Binder edits at the surface of HypB

A lysine stood out in the site on HypB, a bacterial hydrogenase nickel incorporation protein: it offered the starting minibinder a charge to pair with, a side chain to lie against and a backbone to hydrogen-bond to. All structures and effects on binding described here were computed, and none was tested by experiment.

Target sequence: MKVSLNQKILSRNDQIAQQNREFFAQNGILCLNVISSPGSGKTTLLARTIRYLGDRLKVGVIEGDIRTDHDAQRIRETGAEAVQIETEGACHLSAEQVAAALKVMDAASKDIIFIENVGNLVCPSAFDLGESGRVVLLSVPEGDDKPAKYPGTFAGANIILVNKIDLIDYIPFRLERVLADIQAVNPEATILQVSAETGQGFDAWCDWLVSYRAAVSK

Starting binder sequence: MTEENWEKYTREQLEMSAIGHIKNMKYAIRIFYKKYGLGFLKDPIFRRIYEANKDLILFYIEKAQ

Structure prediction before any mutation:
């Protein structure tokens, strides 16, 4: 009998992802997988989110970025616990890596755990980590062609954040095209325009987080 | 991963990207056919998605060789 290595890896990943999902459900934790291309502003957005939430919710962050100790240090400066995963150049995180990070973190005490995934708009969307939902981040400087290039990633998003919206008047970016392309593949997605630099849109973003967390903790 | 950063990636990562874009084309055909029947071939958003992913498949296959 011949067994594909890819089939074996995915089957193991899905089993561990289900274990992670059960852990989050048992402890009332909202786990969000944050997916974007490099340079989208994920770490800056997460740091500002943590500060905006303040004492309302306890936050942990699992860092999967290739540029490792820099991003985790930025998160720790907010007061939130951060655990770094060693990706060794992989284009995605695995459920096993998330499970290992949860054992290092005081994970059961958290209300929200963000997974800052590797900066890639293709690979991460194919791998279930046991997350409750997916956040896709698209920044204005990246241009307006990403929803057409990566329809599966945008289709799988519970929420899409158009980041760095403060730059929209200075950089070619057809917002109406972005919205139309996203709606064509994901008519149910929440789409928010935000700026981690200025704080624009963070009230709506944080309200969404609080509401979603309350829904999964029932 | 974007095509702008391809030189930083291993052969395996380039192959994974190409496979992902193949899946994107299959997905687009499925959802637009469900919505429009064969009329989906004329939809401008479908055309934009299909052409972009076709170009990216070919790009990543070439770079992985």
């Amino acid at each position: 009998m011949k067994v594909s290595l890819n089939q074996k890896i995915l089957s193991r990943n899905d089993q561990i992802a289900q274990q992670n999902r059960e852990f989050f459900a048992q402890n009332g934790i909202l786990c969000l997988n944050v997916i974007s291309s490099p340079g989208s502003g994920k770490t800056t957005l997460l740091a500002r989110t943590i500060r905006y939430l303040g004492d309302r919710l306890k936050v942990g962050v699992i860092e999967g970025d290739i540029r490792t100790d820099h991003d985790a240090q930025r998160i720790r400066e907010t007061g939130a616990e951060a655990v770094q995963i060693e990706t060794e150049g992989a284009c995605h995180l695995s459920a096993e890596q998330v499970a290992a990070a949860l054992k290092v973190m005081d994970a059961a005490s958290k209300d929200i755990i963000f997974i800052e995934n590797v900066g890639n708009l293709v690979c991460p969307s194919a791998f279930d980590l046991g997350e409750s939902g997916r956040v896709v981040l698209l920044s204005v400087p990246e241009g307006d062609d990403k929803p057409a290039k990566y329809p599966g990633t945008f289709a799988g998003a519970n929420i899409i954040l158009v980041n760095k919206i403060d730059l929209i008047d200075y950089i070619p970016f057809r917002l109406e095209r972005v919205l139309a392309d996203i709606q064509a593949v994901n008519p149910e997605a929440t789409i928010l325009q935000v700026s981690a630099e200025t704080g624009q849109g963070f009230d709506a973003w944080c309200d969404w987080l609080v509401s979603y967390r309350a829904a999964v903790s029932k | 991963m974007t095509e702008e950063n391809w030189e930083k990636y291993t052969r395996e990562q380039l192959e994974m990207s190409a496979i992902g874009h193949i899946k994107n084309m299959k997905y687009a055909i499925r959802i637009f056919y469900k919505k429009y029947g064969l009329g989906f071939l004329k939809d401008p958003i479908f055309r934009r998605i299909y052409e972009a992913n076709k170009d990216l498949i070919l790009f990543y296959i070439e770079k992985a060789q």

This lysine, target Lys149, formed a salt bridge with binder Glu3, and its backbone was hydrogen-bonded to binder His21, Asn24 and Asn53. Nearby, binder helices 1 and 3 covered a largely nonpolar patch that included target Ala148, Pro151, Ala184 and Val185. Each candidate was made from the baseline, the best design at that point, and compared with it.

1. Tyr9 to Phe with Arg48 to Glu was predicted to reduce affinity greatly. Binder Tyr9, in a loop, had no lasting target contact, whereas Arg48, on helix 3, formed a salt bridge with target Asp181 and lay against Arg177 despite their like charges. The candidate could not be placed reliably on the target. Repulsion between glutamate and Asp181 was a plausible cause, but neither edit was tested alone. Both were dropped.

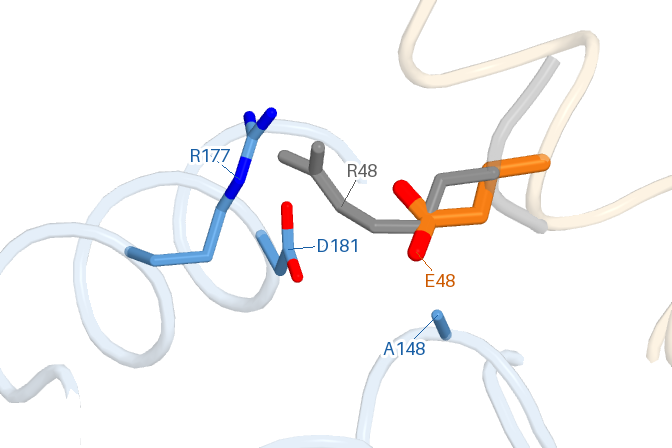
Arg48 to Glu near target Ala148, Arg177 and Asp181, with the old side chain gray, the new one orange and target residues blue. The close-ups each come from a single predicted structure, whose polar contacts are dashed; some don't hold up in repeat predictions, and the text doesn't count them.

2. Ser17 to Val was computed to be strongly destabilizing for binding. The serine, on binder helix 1, had no persistent target contact, yet the candidate had no dependable binding position. The contacts did not explain the loss, and the baseline stood.

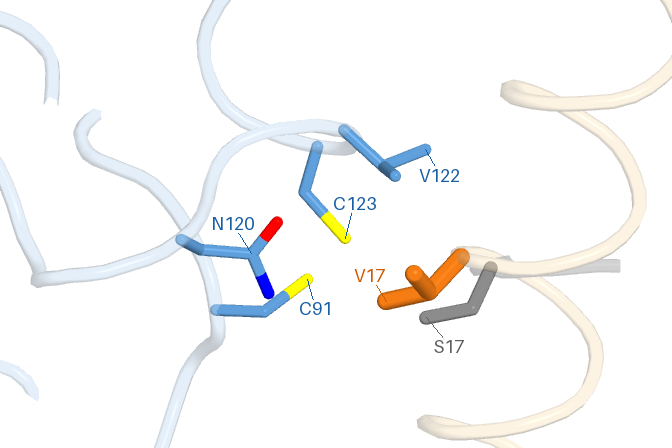
Ser17 to Val, laid onto the earlier design's pose, with target Cys91, Asn120, Val122 and Cys123.

3. If Arg48 to Lys was introduced, binding was expected to weaken sharply. Lysine kept the positive charge, but no convincing complex emerged. This suggested that the contacts with target Asp181 and Arg177 depended on arginine's reach or its flat guanidinium group. Arginine stayed.

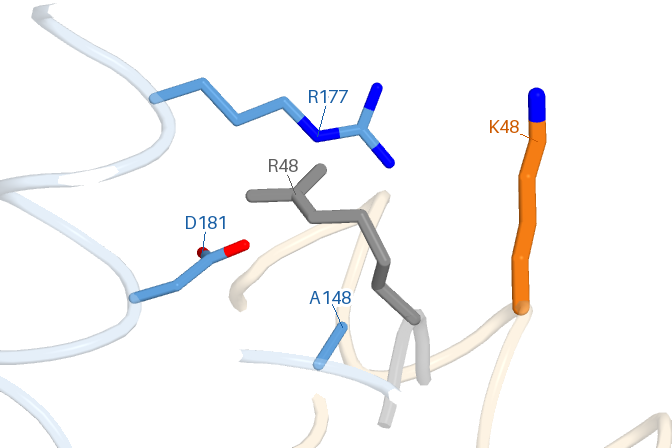
Arg48 to Lys, laid onto the earlier design's pose, with target Ala148, Arg177 and Asp181.

4. Adding Tyr27 to Val made predicted binding tighter. On helix 1, the tyrosine had rested against target Ala155, while valine only grazed Gly152. Binder Asn24 gained contact with target Tyr150, so removing the bulky ring may have let the helix settle better. This candidate became the baseline.

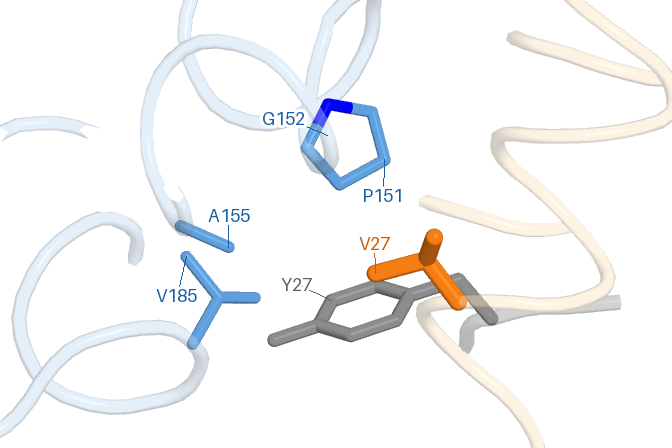
Tyr27 to Val with target Pro151, Gly152, Ala155 and Val185.

5. The Leu56 to Trp candidate was modelled as binding far less strongly than the baseline. Leucine, on helix 3, had lain against target Lys149, and tryptophan found no stable partner. Binder Glu3 and Tyr9 gained hydrogen bonds to target Tyr150 and Asn120, respectively, but binder Met1 and His21 lost theirs to the backbone of Gly119 and Lys149. The large ring may have shifted the interface, and it was not kept.

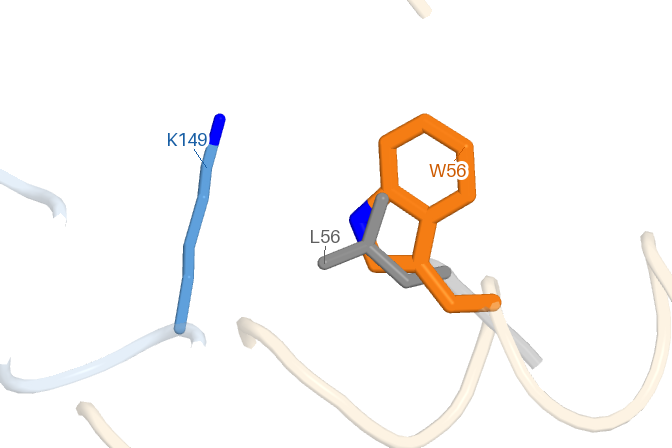
Leu56 to Trp with target Lys149.

6. Asp43 to Asn probably improved binding, according to the prediction. The edit removed a negative charge from a binder loop, but neither residue consistently touched the target, so the contacts left the gain unexplained. Asn43 was carried forward.

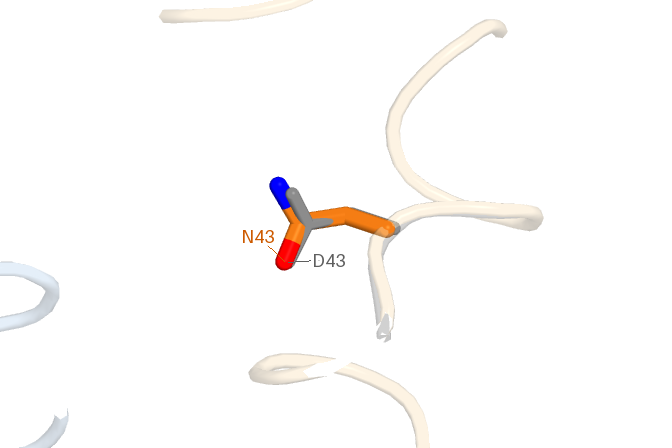
Asp43 to Asn, with no target residue close enough to be drawn.

7. Arg48 to Tyr was predicted to reduce affinity relative to the baseline. The ring met target Ala148 and Arg177 but could not replace the salt bridge to Asp181. Binder Val27 gained contact with target Gly152, while binder Ile45 lost contact with Ala180 and Asp181, and Ala52 with Lys149. Helix 3 appeared less well seated, and the edit was discarded.

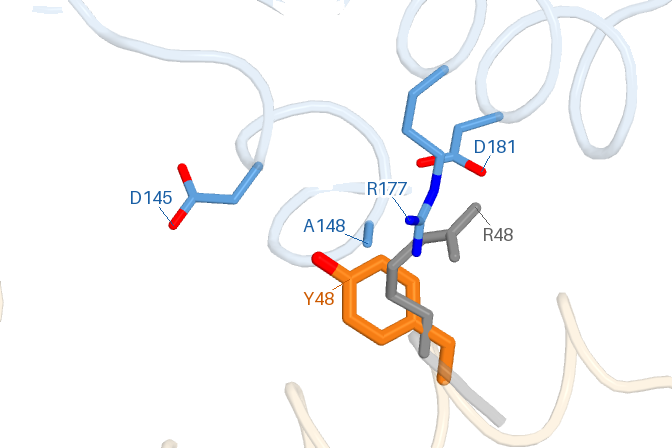
Arg48 to Tyr with target Asp145, Ala148, Arg177 and Asp181.

8. For Phe32 to Leu, the computed verdict was a large destabilization of binding. In the baseline, this helix 1 phenylalanine rested on target Ala184; with leucine, the binder's placement became uncertain. The smaller side chain may have filled the space poorly. The baseline was unchanged.

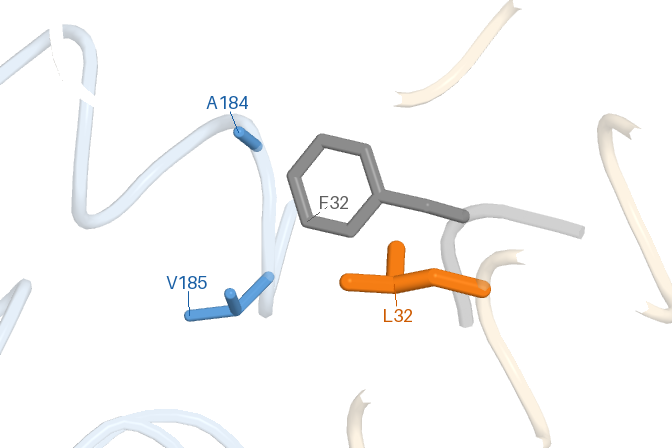
Phe32 to Leu, laid onto the earlier design's pose, with target Ala184 and Val185.

9. With Phe32 to Tyr introduced, binding was expected to weaken greatly. Tyrosine preserved the ring that had met target Ala184, yet no reliable complex resulted. Together with the leucine result, this suggested a need for an aromatic ring without a polar hydroxyl. Phe32 was retained.

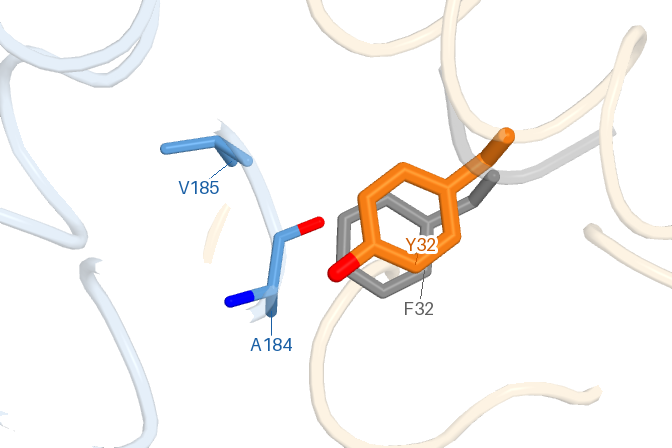
Phe32 to Tyr with target Ala184 and Val185.

10. Adding Arg48 to Trp made predicted binding much weaker. Tryptophan offered a broad surface but no charge to pair with target Asp181, which may explain why the candidate had no well-defined position on the target. It was set aside.

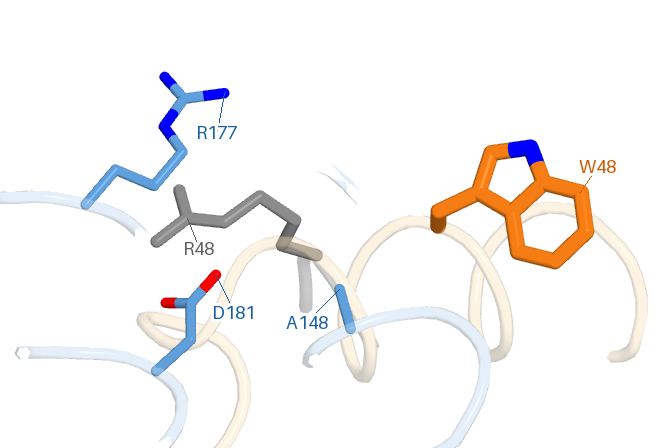
Arg48 to Trp, laid onto the earlier design's pose, with target Ala148, Arg177 and Asp181.

11. The Arg48 to Asn candidate was modelled as binding much less strongly than the baseline. Its placement was too doubtful to assign contacts. Although polar, asparagine is short and neutral, and presumably could not reproduce arginine's interactions with target Arg177 and Asp181. Arg48 remained.

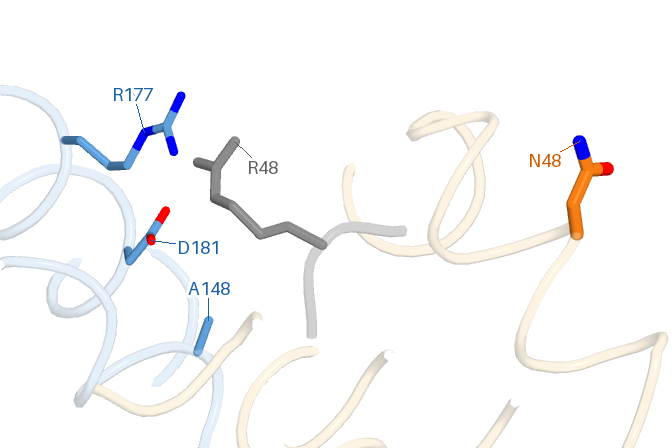
Arg48 to Asn, laid onto the earlier design's pose, with target Ala148, Arg177 and Asp181.

12. Gly20 to Ala with Ala52 to Leu probably impaired binding, as computed. On helix 1, alanine pressed against target Val122, which glycine had only brushed. On helix 3, leucine kept the contact with target Lys149 and reached Ala148, while binder Val27 gained contact with Gly152. These added contacts did not account for the decline, which could not be assigned to either edit. Neither was kept.

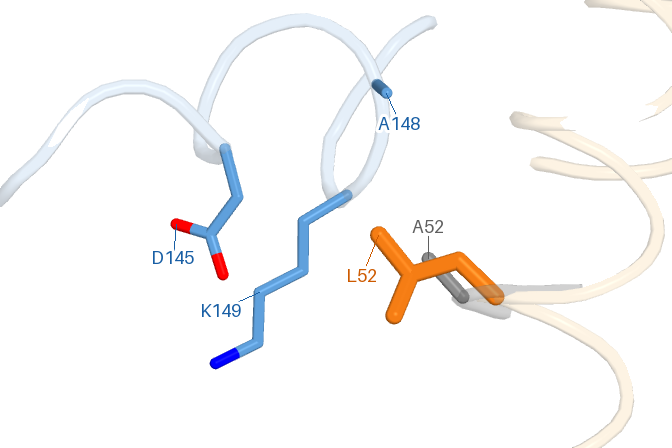
Ala52 to Leu with target Asp145, Ala148 and Lys149.

13. Leu56 to Arg was predicted to lower affinity. Arginine still lay against target Lys149, also met Tyr150, and hydrogen-bonded to Tyr150 and the Lys149 backbone. Binder Val27 and Ala28 gained contact with target Gly152 and Pro151, but binder Asn24 switched its hydrogen bond from the backbone of Lys149 to that of Thr153. That switch, or a positive charge beside the lysine, may have outweighed the gains. Leu56 stayed.

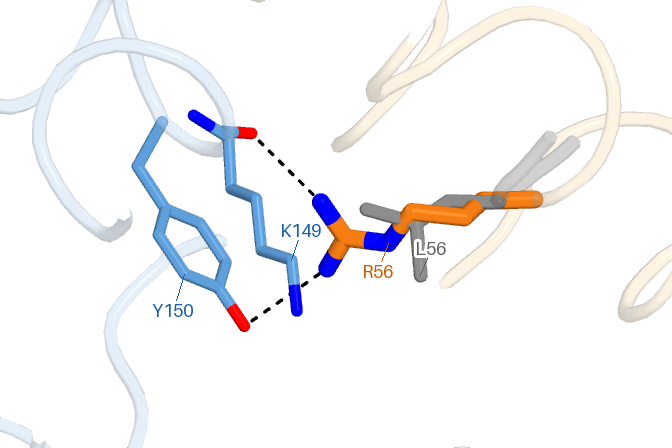
Leu56 to Arg with target Lys149 and Tyr150.

14. Ile49 to Met was computed to be stabilizing for binding. On helix 3, methionine preserved isoleucine's contacts with target Ala148 and Pro151 and extended to Asp181 and Val185. Binder Val27 also gained contact with target Gly152. The longer, flexible side chain seemed to fill this mostly nonpolar patch more completely, and the candidate became the baseline.

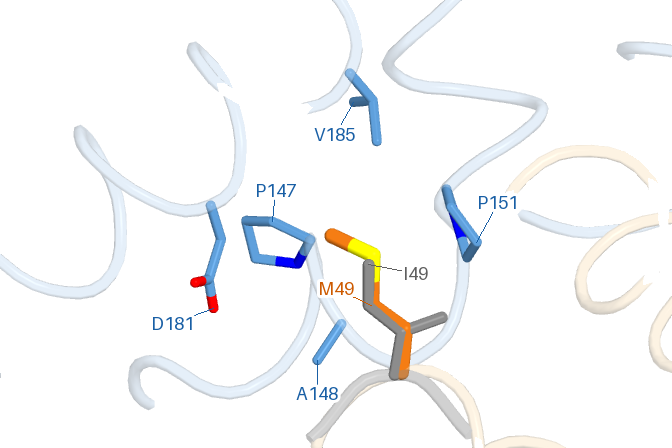
Ile49 to Met with target Pro147, Ala148, Pro151, Asp181 and Val185.

15. When Ser17 to Val and Val27 to Leu were introduced together, binding was expected to improve. Binder Val17 sat against target Val122, which serine had only skimmed. Leu27 traded valine's firmer contact with target Gly152 for glancing ones with Pro151, Gly152 and Ala155. Binder Thr2 and Met16 gained contact with target Pro38 and His92, respectively. Val17 alone had been very unfavorable in candidate 2, so its effect apparently depended on Leu27 or the intervening edits. Both edits were kept, though neither could be credited separately.

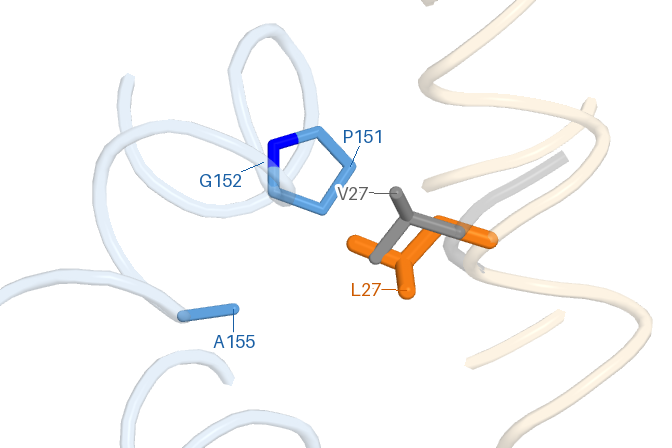
Val27 to Leu with target Pro151, Gly152 and Ala155.

Candidate 15 was the best design overall, with a confidently modelled interface and far better predicted binding than the starting binder. Its net edits were Ser17 to Val, Tyr27 to Leu, Asp43 to Asn and Ile49 to Met.

Final binder sequence: MTEENWEKYTREQLEMVAIGHIKNMKLAIRIFYKKYGLGFLKNPIFRRMYEANKDLILFYIEKAQ

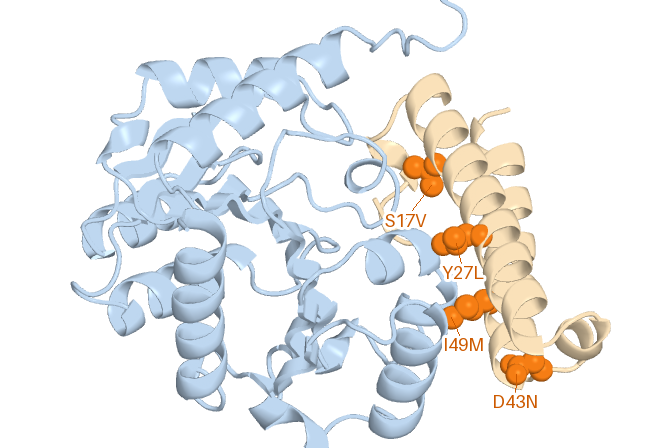
The final complex, with the target pale blue, the binder pale orange and side chains that differ from the start as orange spheres.

The predictions favored a binder that surrounded target Lys149, with Glu3 pairing with its charge, Asn24 and Asn53 bonding to its backbone, and Ala52 and Leu56 lying alongside it. Nonpolar side chains carried much of the rest: binder Ile31, Phe32, Ile45 and Met49 covered target Ala148, Pro151, Ala184 and Val185, while binder Met16 and Val17 covered the region around Val122 and Cys123. Many of these positions were never varied, so their roles rested on modelled contacts alone.

Among the positions tested, the predictions favored arginine at 48 opposite target Asp181, flexible methionine at 49, phenylalanine at 32, an aliphatic residue at 27 and, for unclear reasons, asparagine at 43. Valine at 17 was favorable only in combination with other edits. They disfavored every replacement tried for Arg48, even lysine, as well as leucine or tyrosine at 32, tryptophan or arginine at 56, and the joint enlargement of 20 and 52. Additional contacts did not by themselves ensure tighter predicted binding.